# Shaping a nanobody against a DUF2922 protein

The target is a DUF2922 domain-containing protein, or possibly one domain of it. Its binding site combines β-strands with a neighbouring helical surface.

Target: METLRYTYLYEVISTGEKSEFSQMATSKEEAAALIVARIADLEFTGEEDIKLGDLIAISKQVGDNYVACEGCAS

Starting nanobody: QVQLQESGGGLVQAGGSLRLSCAASGSVSLIDEYGWYRQAPGKQRELLASILRDGSTNYADSVKDRFTISRDNAKNTVYLQINSLKPEDTAVYYCNSQTYIDSDGIRDYWGQGTQVTVSS

The two are predicted to dock like this:
């Protein structure tokens, strides 16, 4: 399975912070789980404090850049 | 968490210049890369310039000759000098920061944006 970069919106419920996190993964489901766990760790909080939002991009590394990957699906 | 606040936008005549500022606060020691982007109505957000922790810079070809990114680490502030402005440069300009968690994960923060309007 191909590894792609999945970009999700998220919110930290306790602080109200809203932003983006991108994660290399083999599927959008794997990326979602990794992102929630990693943000919780970075914020020193539990995974229940992380609200994962929409998947807004899937990208593939081309040279030094990431480009949108239409038709890339896990 | 990181907060970014842009300033320095405004109305300017074609051929003019502006210097945009982005003040970073919060967990600024974690920032690996700053970027300046812009978004005109109905268009996708476009990367203009970026600057890494080591000072190396990258520019979009469309602005390479006219825009300069720089930073002042003592003030945790990043600047974008935008020269020889054209009406097509009219957009909201956004500051971005990236924190590399590792090769696999990247955390982005965004400012609210500052409007640049270039009149003919």
């Amino acid at each position: 399975m191909e590894t792609l970069r999945y970009t999700y919106l998220y919110e930290v419920i306790s602080t109200g912070e809203k932003s983006e996190f991108s994660q290399m993964a083999t599927s959008k489901e794997e990326a979602a789980a990794l992102i929630v766990a990693r943000i919780a760790d970075l914020e020193f909080t539990g995974e229940e404090d992380i609200k994962l939002g929409d998947l807004i991009a899937i990208s593939k590394q081309v040279g030094d850049n990431y480009v949108a990957c239409e038709g890339c699906a896990s | 968490q990181v907060q970014l606040q842009e300033s320095g936008g405004g109305l300017v005549q074609a051929g003019g210049s502006l210097r945009l500022s982005c003040a970073a606060s919060g967990s600024v020691s974690l920032i690996d890369e700053y970027g300046w982007y812009r978004q005109a109505p109905g268009k996708q957000r476009e990367l203009l310039a970026s600057i890494l922790r080591d000072g190396s810079t990258n520019y979009a070809d469309s602005v390479k000759d006219r825009f300069t990114i720089s930073r002042d680490n003592a003030k945790n502030t990043v600047y974008l000098q935008i020269n020889s402005l054209k009406p097509e440069d009219t957009a909201v300009y956004y500051c971005n920061s990236q924190t590399y968690i590792d090769s696999d994960g990247i955390r982005d923060y965004w400012g609210q944006g500052t409007q640049v309007t270039v009149s003919s």

Every structure and every verdict on binding here comes from computation, with no experiment behind it. Residues are numbered sequentially along each chain, not by an antibody scheme.

The target's strands supply Arg5, Tyr10, Glu17 and Ser19 through Met24, and its helical surface supplies Arg38, Ile39, Leu42 and Glu43. The nanobody starts out meeting this site mainly through its CDR3 loop. Each variant is made from the template, the best design so far.

## Thr99Glu

Binder Thr99, in CDR3, has no lasting contact with the target. Can a longer, acidic side chain matter here?

The modelled interaction gets stronger, and this variant becomes the template. Glu99 only grazes target Leu42, which hardly explains the gain.

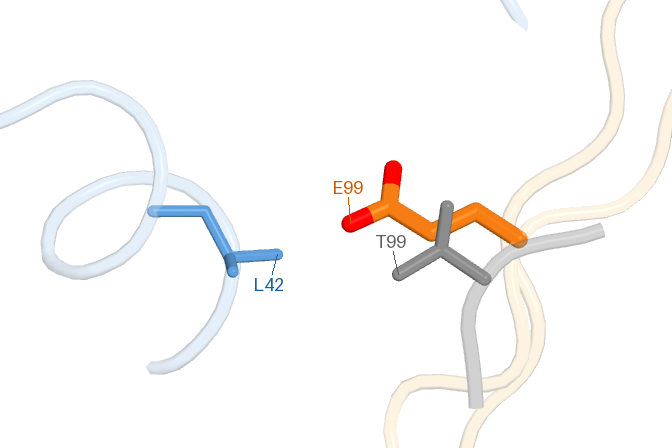
Thr99Glu near target Leu42, with the old side chain gray, the new one orange and target residues blue. These views use one predicted model apiece and draw its polar contacts as dashes; the text counts only contacts that most of the models share.

## Asn96Tyr

Binder Asn96, in the framework, makes no stable target contact. What does an aromatic ring do in its place?

The replacement is predicted to be harmful and is dropped. Tyr96 finds no partner, and binder Tyr109 stops resting against target Glu17, so the added bulk may disturb the loop indirectly.

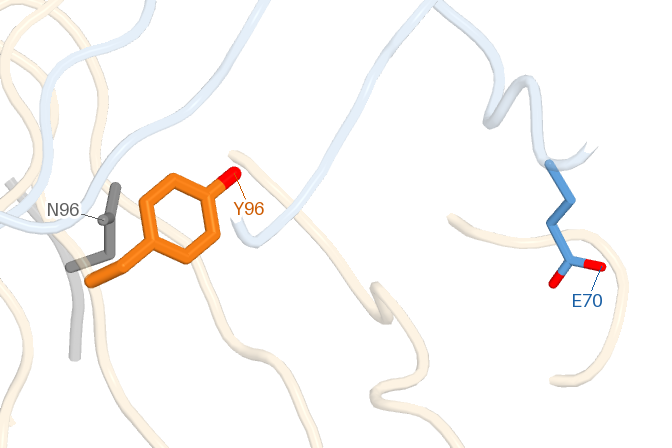
Asn96Tyr, shown with target Glu70.

## Gly105Lys

Binder Gly105 brushes target Arg5, Phe21, Ser22 and Gln23. What happens when it becomes lysine?

The modelled interface deteriorates sharply, so glycine stays. No reliable binding arrangement emerges, perhaps because a long side chain has no room here.

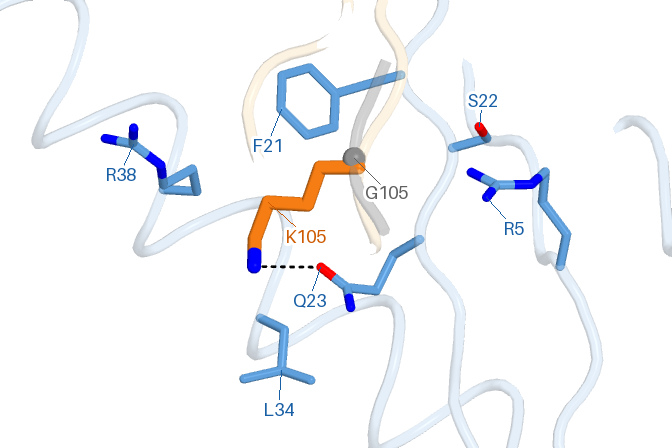
Gly105Lys among target Arg5, Phe21, Ser22, Gln23, Leu34 and Arg38.

## Asp108Ile

Binder Asp108 makes backbone hydrogen bonds with target Ser19 and Glu20. Does the side chain matter when the backbone does the bonding?

With isoleucine the modelled interface improves, and the replacement is kept. Both bonds persist, so the likely benefit is removing a negative charge near the acidic Glu20.

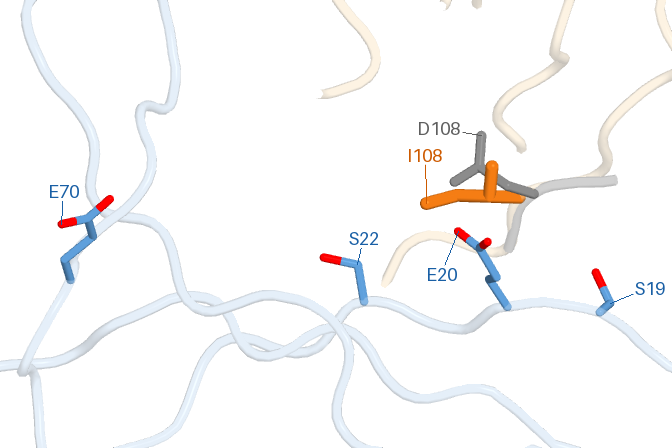
Asp108Ile with target Ser19, Glu20, Ser22 and Glu70.

## Glu99Arg/Asp104Tyr

Binder Glu99 now has no steady partner. Binder Asp104 lies against target Met24 and makes backbone hydrogen bonds with it and Arg5. How does exchanging both acids turn out?

The modelled interaction gets weaker, and neither replacement is kept. Arg99 holds no contact, while Tyr104 retains Met24 but loses Arg5. Binder Arg107 gains a hydrogen bond to target Tyr10. This variant alone cannot divide the blame.

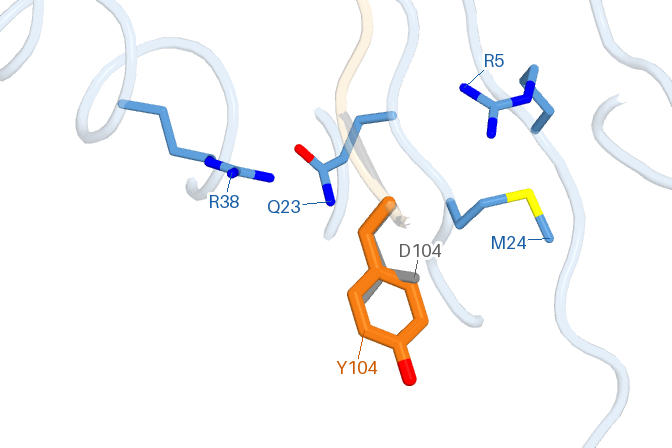
Asp104Tyr with target Arg5, Gln23, Met24 and Arg38.

## Asp104Asn

What if binder Asp104, bonded to target Arg5 and Met24, keeps its size but loses its charge?

Asparagine is predicted to be harmless but no better, so the template stands. It keeps the Met24 contacts and trades the backbone bond with Arg5 for one with target Gln23. The charge seems dispensable in this template.

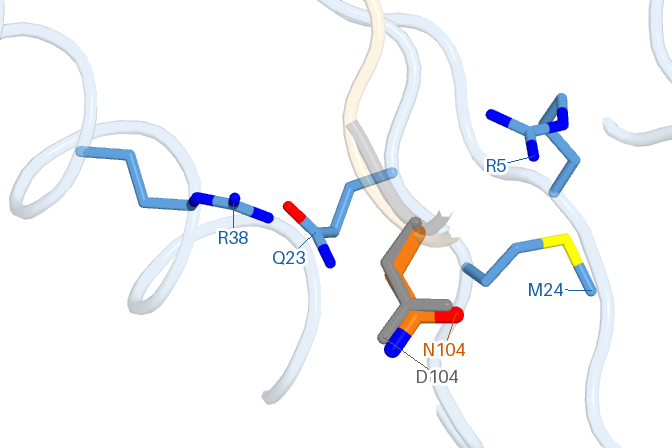
Asp104Asn with target Arg5, Gln23, Met24 and Arg38.

## Asp102Glu/Tyr109Phe

Binder Asp102 forms a salt bridge with target Arg38, while binder Tyr109 hydrogen-bonds to target Glu17 and leans on Ser19. What comes of lengthening the acid and removing the ring's hydroxyl?

Together they are predicted to be helpful, and both enter the template. Glu102 now lies against Arg38, and Phe109 keeps only Ser19. Binder Asp104 takes over the salt bridge and gains hydrogen bonds to target Gln23. Binder Ser103 and Asp104 lose their backbone bonds to target Arg5, and binder Trp110 stops packing against target Glu20. The rearranged network may explain the gain, but neither replacement can be credited alone.

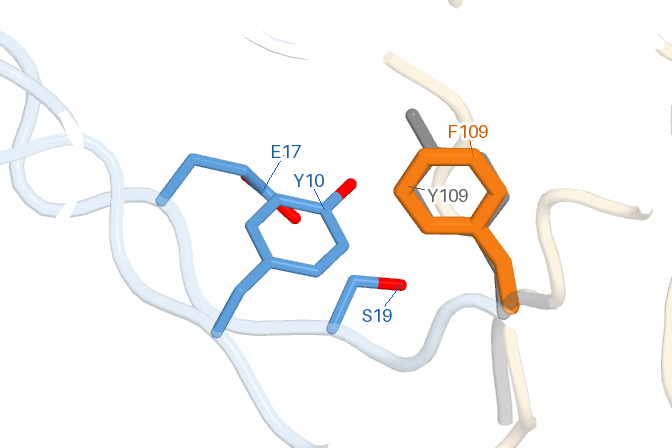
Tyr109Phe with target Tyr10, Glu17 and Ser19.

## Ile106Gly

Binder Ile106 rests against target Arg5 and pairs backbone to backbone with Ser22. What follows from removing its side chain?

The modelled interaction gets much weaker, and isoleucine stays. The Ser22 bond survives, but the Arg5 packing goes, as do binder Glu102's contact with target Arg38 and binder Asp104's backbone bond to target Gln23. Glycine probably costs both contact surface and loop rigidity.

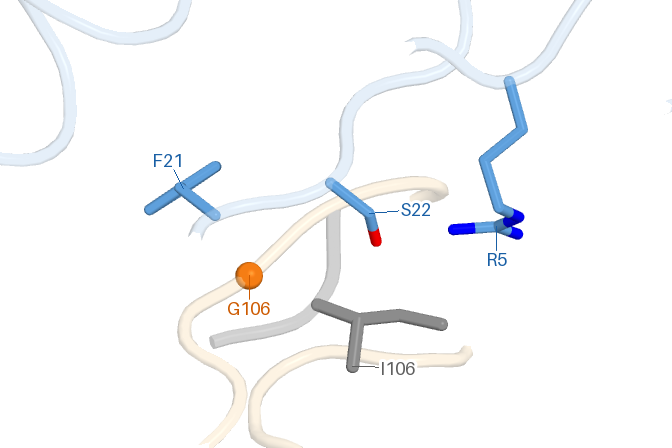
Ile106Gly with target Arg5, Phe21 and Ser22.

## Arg107Gln

Binder Arg107 lies across target Phe21 and Leu42 and forms a salt bridge with Glu43. Can neutral glutamine stand in?

This replacement is predicted to be very harmful and is discarded. Gln107 keeps no stable contact and the nanobody shifts, losing contacts with target Glu17, Gln23 and Arg38. Position 107 may help to seat the whole loop.

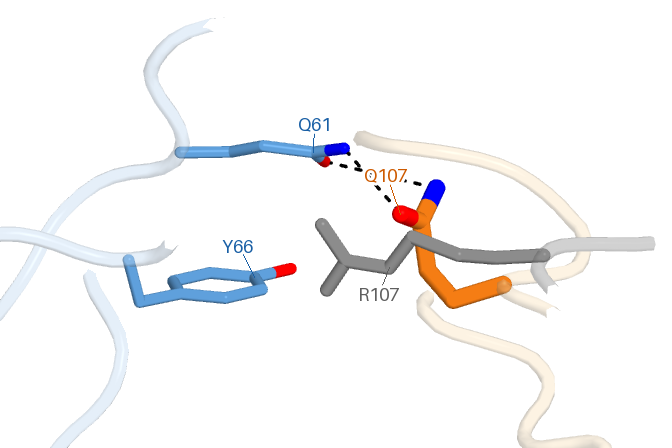
Arg107Gln with target Gln61 and Tyr66, the earlier binder overlaid on the variant's pose.

## Ile108Asp

Binder Ile108 makes backbone bonds with target Ser19 and Glu20. How does the original aspartate fare now that the loop has changed?

The modelled interface deteriorates greatly, so Ile108 remains. Both bonds hold, but Asp108 puts its negative charge close to Glu20, suggesting repulsion. Contacts with target Gln23 and Arg38 also reshuffle, with binder Ser103 gaining some as Glu102 and Asp104 lose some.

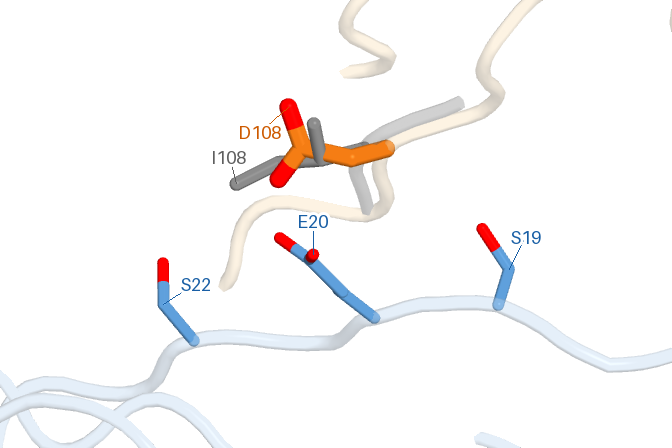
Ile108Asp with target Ser19, Glu20 and Ser22.

## Ile106Val/Arg107Tyr

Binder Ile106 touches target Arg5 and Ser22, and binder Arg107 reaches target Phe21, Leu42 and Glu43. What about a shorter branch beside an aromatic ring?

A much weaker modelled interaction results, leaving the template unchanged. Tyr107 sits against target Tyr10, Phe21 and Leu42 and hydrogen-bonds to Glu43, while Val106 keeps Ser22 but loses Arg5. The nanobody moves, and its Glu102 leaves target Arg38. Lost packing, the lost salt bridge or both could be responsible.

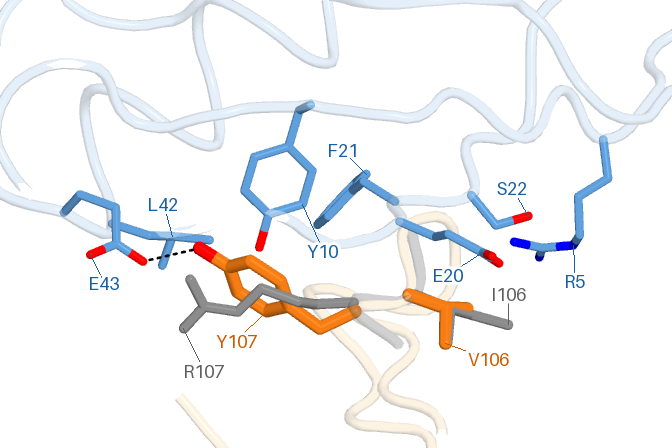
Ile106Val/Arg107Tyr with target Arg5, Tyr10, Phe21, Ser22, Leu42 and Glu43.

## Ile108Gln

Binder Ile108 meets target Ser19 and Glu20 through backbone bonds. Would a polar but uncharged side chain suit this spot?

The modelled interaction gets weaker, and the variant is set aside. Yet Gln108 keeps both bonds and adds another to Glu20, against which binder Trp110 now packs. Avoiding charge is apparently only part of isoleucine's advantage; its β-branched shape may also favor an extended backbone.

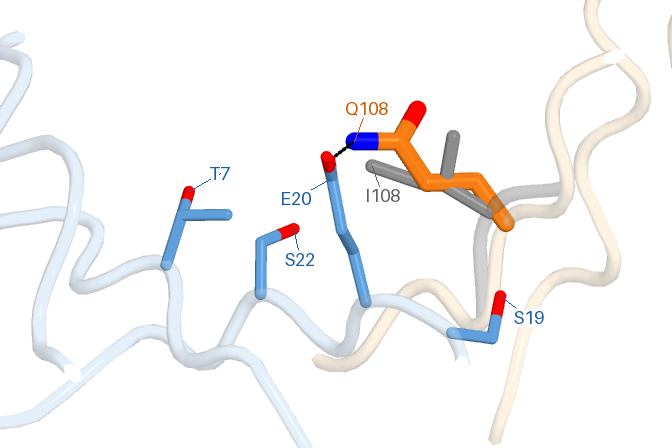
Ile108Gln with target Thr7, Ser19, Glu20 and Ser22.

## Gly105Pro

Binder Gly105 lightly touches target Arg5, Phe21, Ser22, Gln23 and now Arg38. What does a compact, rigid proline do here?

It is predicted to be severely harmful, and glycine is retained. The nanobody can no longer be placed with confidence. As with lysine, space may be lacking, or the loop may need backbone angles that glycine adopts most easily.

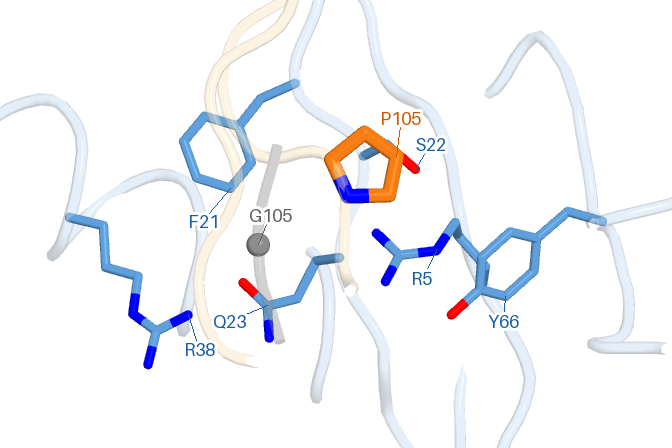
Gly105Pro overlaid on the template's pose, with target Arg5, Phe21, Ser22, Gln23 and Arg38.

## Gly105Pro/Ile106Leu

Binder Gly105 skims the target around Phe21, and binder Ile106 contacts target Arg5 and Ser22. Does proline behave differently with leucine beside it?

Again the modelled interface deteriorates sharply, and the template stands. No dependable arrangement appears. Proline alone was enough for that, so little is learned about leucine.

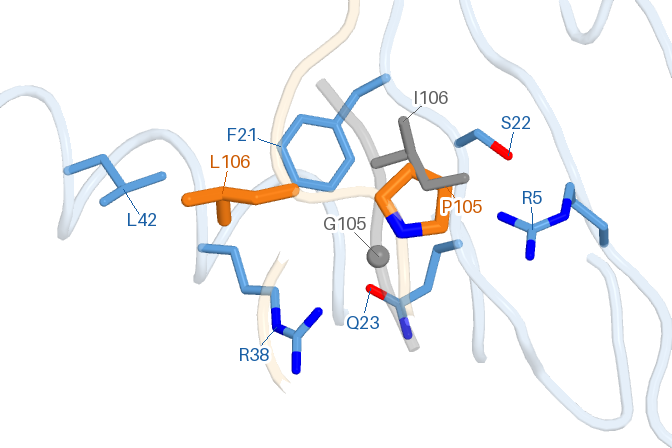
Gly105Pro/Ile106Leu with target Arg5, Phe21, Ser22, Gln23, Arg38 and Leu42.

## Arg107Asn

Binder Arg107 still spans target Phe21, Leu42 and Glu43. What happens with asparagine, one carbon shorter than glutamine?

The modelled interaction is essentially unchanged, and the template keeps arginine. Asn107 stays against Phe21 and hydrogen-bonds to target Tyr10. These contacts, which glutamine lacked, may make up for losing Leu42 and the salt bridge.

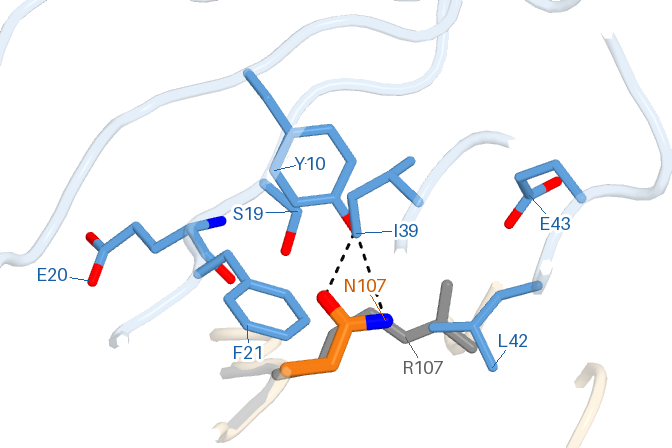
Arg107Asn with target Tyr10, Phe21, Ile39, Leu42 and Glu43.

## Asp104Tyr

Binder Asp104 now contacts target Gln23 and Met24 and forms a salt bridge with Arg38. How does tyrosine fare as a lone replacement?

It is predicted to be harmful and is not kept. Tyr104 retains Met24 and gains a backbone bond to target Arg5, but gives up Gln23 and the salt bridge. Binder Ser103 gains backbone bonds to Gln23 and Arg38, while binder Glu102 loses Arg38. Since asparagine was tolerated earlier, bulk may matter more than charge.

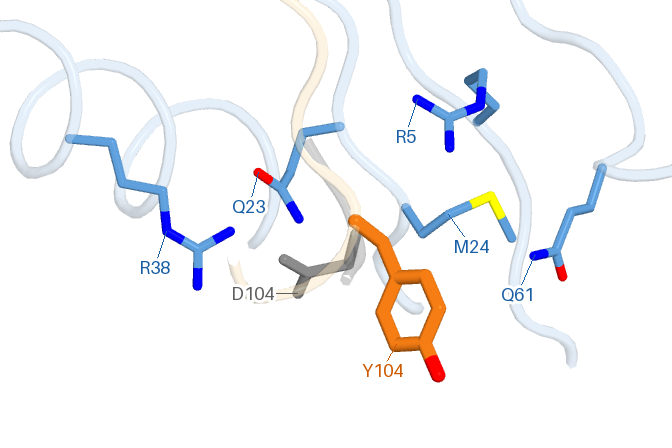
Asp104Tyr with target Arg5, Gln23, Met24, Arg38 and Gln61.

## What the predictions favor

The best design is Thr99Glu/Asp102Glu/Asp108Ile/Tyr109Phe, whose confidently modelled interaction is far stronger than that of the starting nanobody.

Final nanobody: QVQLQESGGGLVQAGGSLRLSCAASGSVSLIDEYGWYRQAPGKQRELLASILRDGSTNYADSVKDRFTISRDNAKNTVYLQINSLKPEDTAVYYCNSQEYIESDGIRIFWGQGTQVTVSS

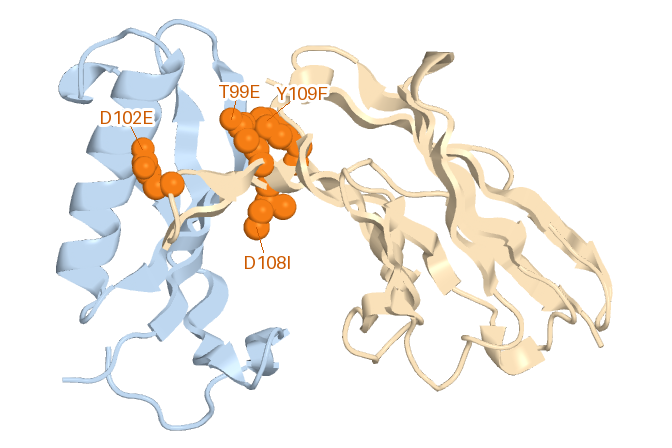
The final complex, with the target pale blue, the binder pale orange and replaced side chains as orange spheres.

What, then, does this target want? The predictions favor a CDR3 whose positions 104, 106 and 108 pair backbone to backbone with target Met24, Ser22 and Glu20. Along that stretch they prefer a small polar residue at 104, glycine at 105, isoleucine at 106 against target Arg5, and isoleucine at 108. Binder Ile101 and Arg107 cover target Phe21 and Leu42, though asparagine serves about equally at 107. Binder Glu102 and Phe109 are favored as a pair, and Glu99 for reasons the contacts leave unclear.

The predictions argue against tyrosine at binder positions 96 and 104, lysine or proline at 105, glycine at 106, and glutamine at 107. At 108 they disfavor glutamine and, more strongly, an acid facing target Glu20.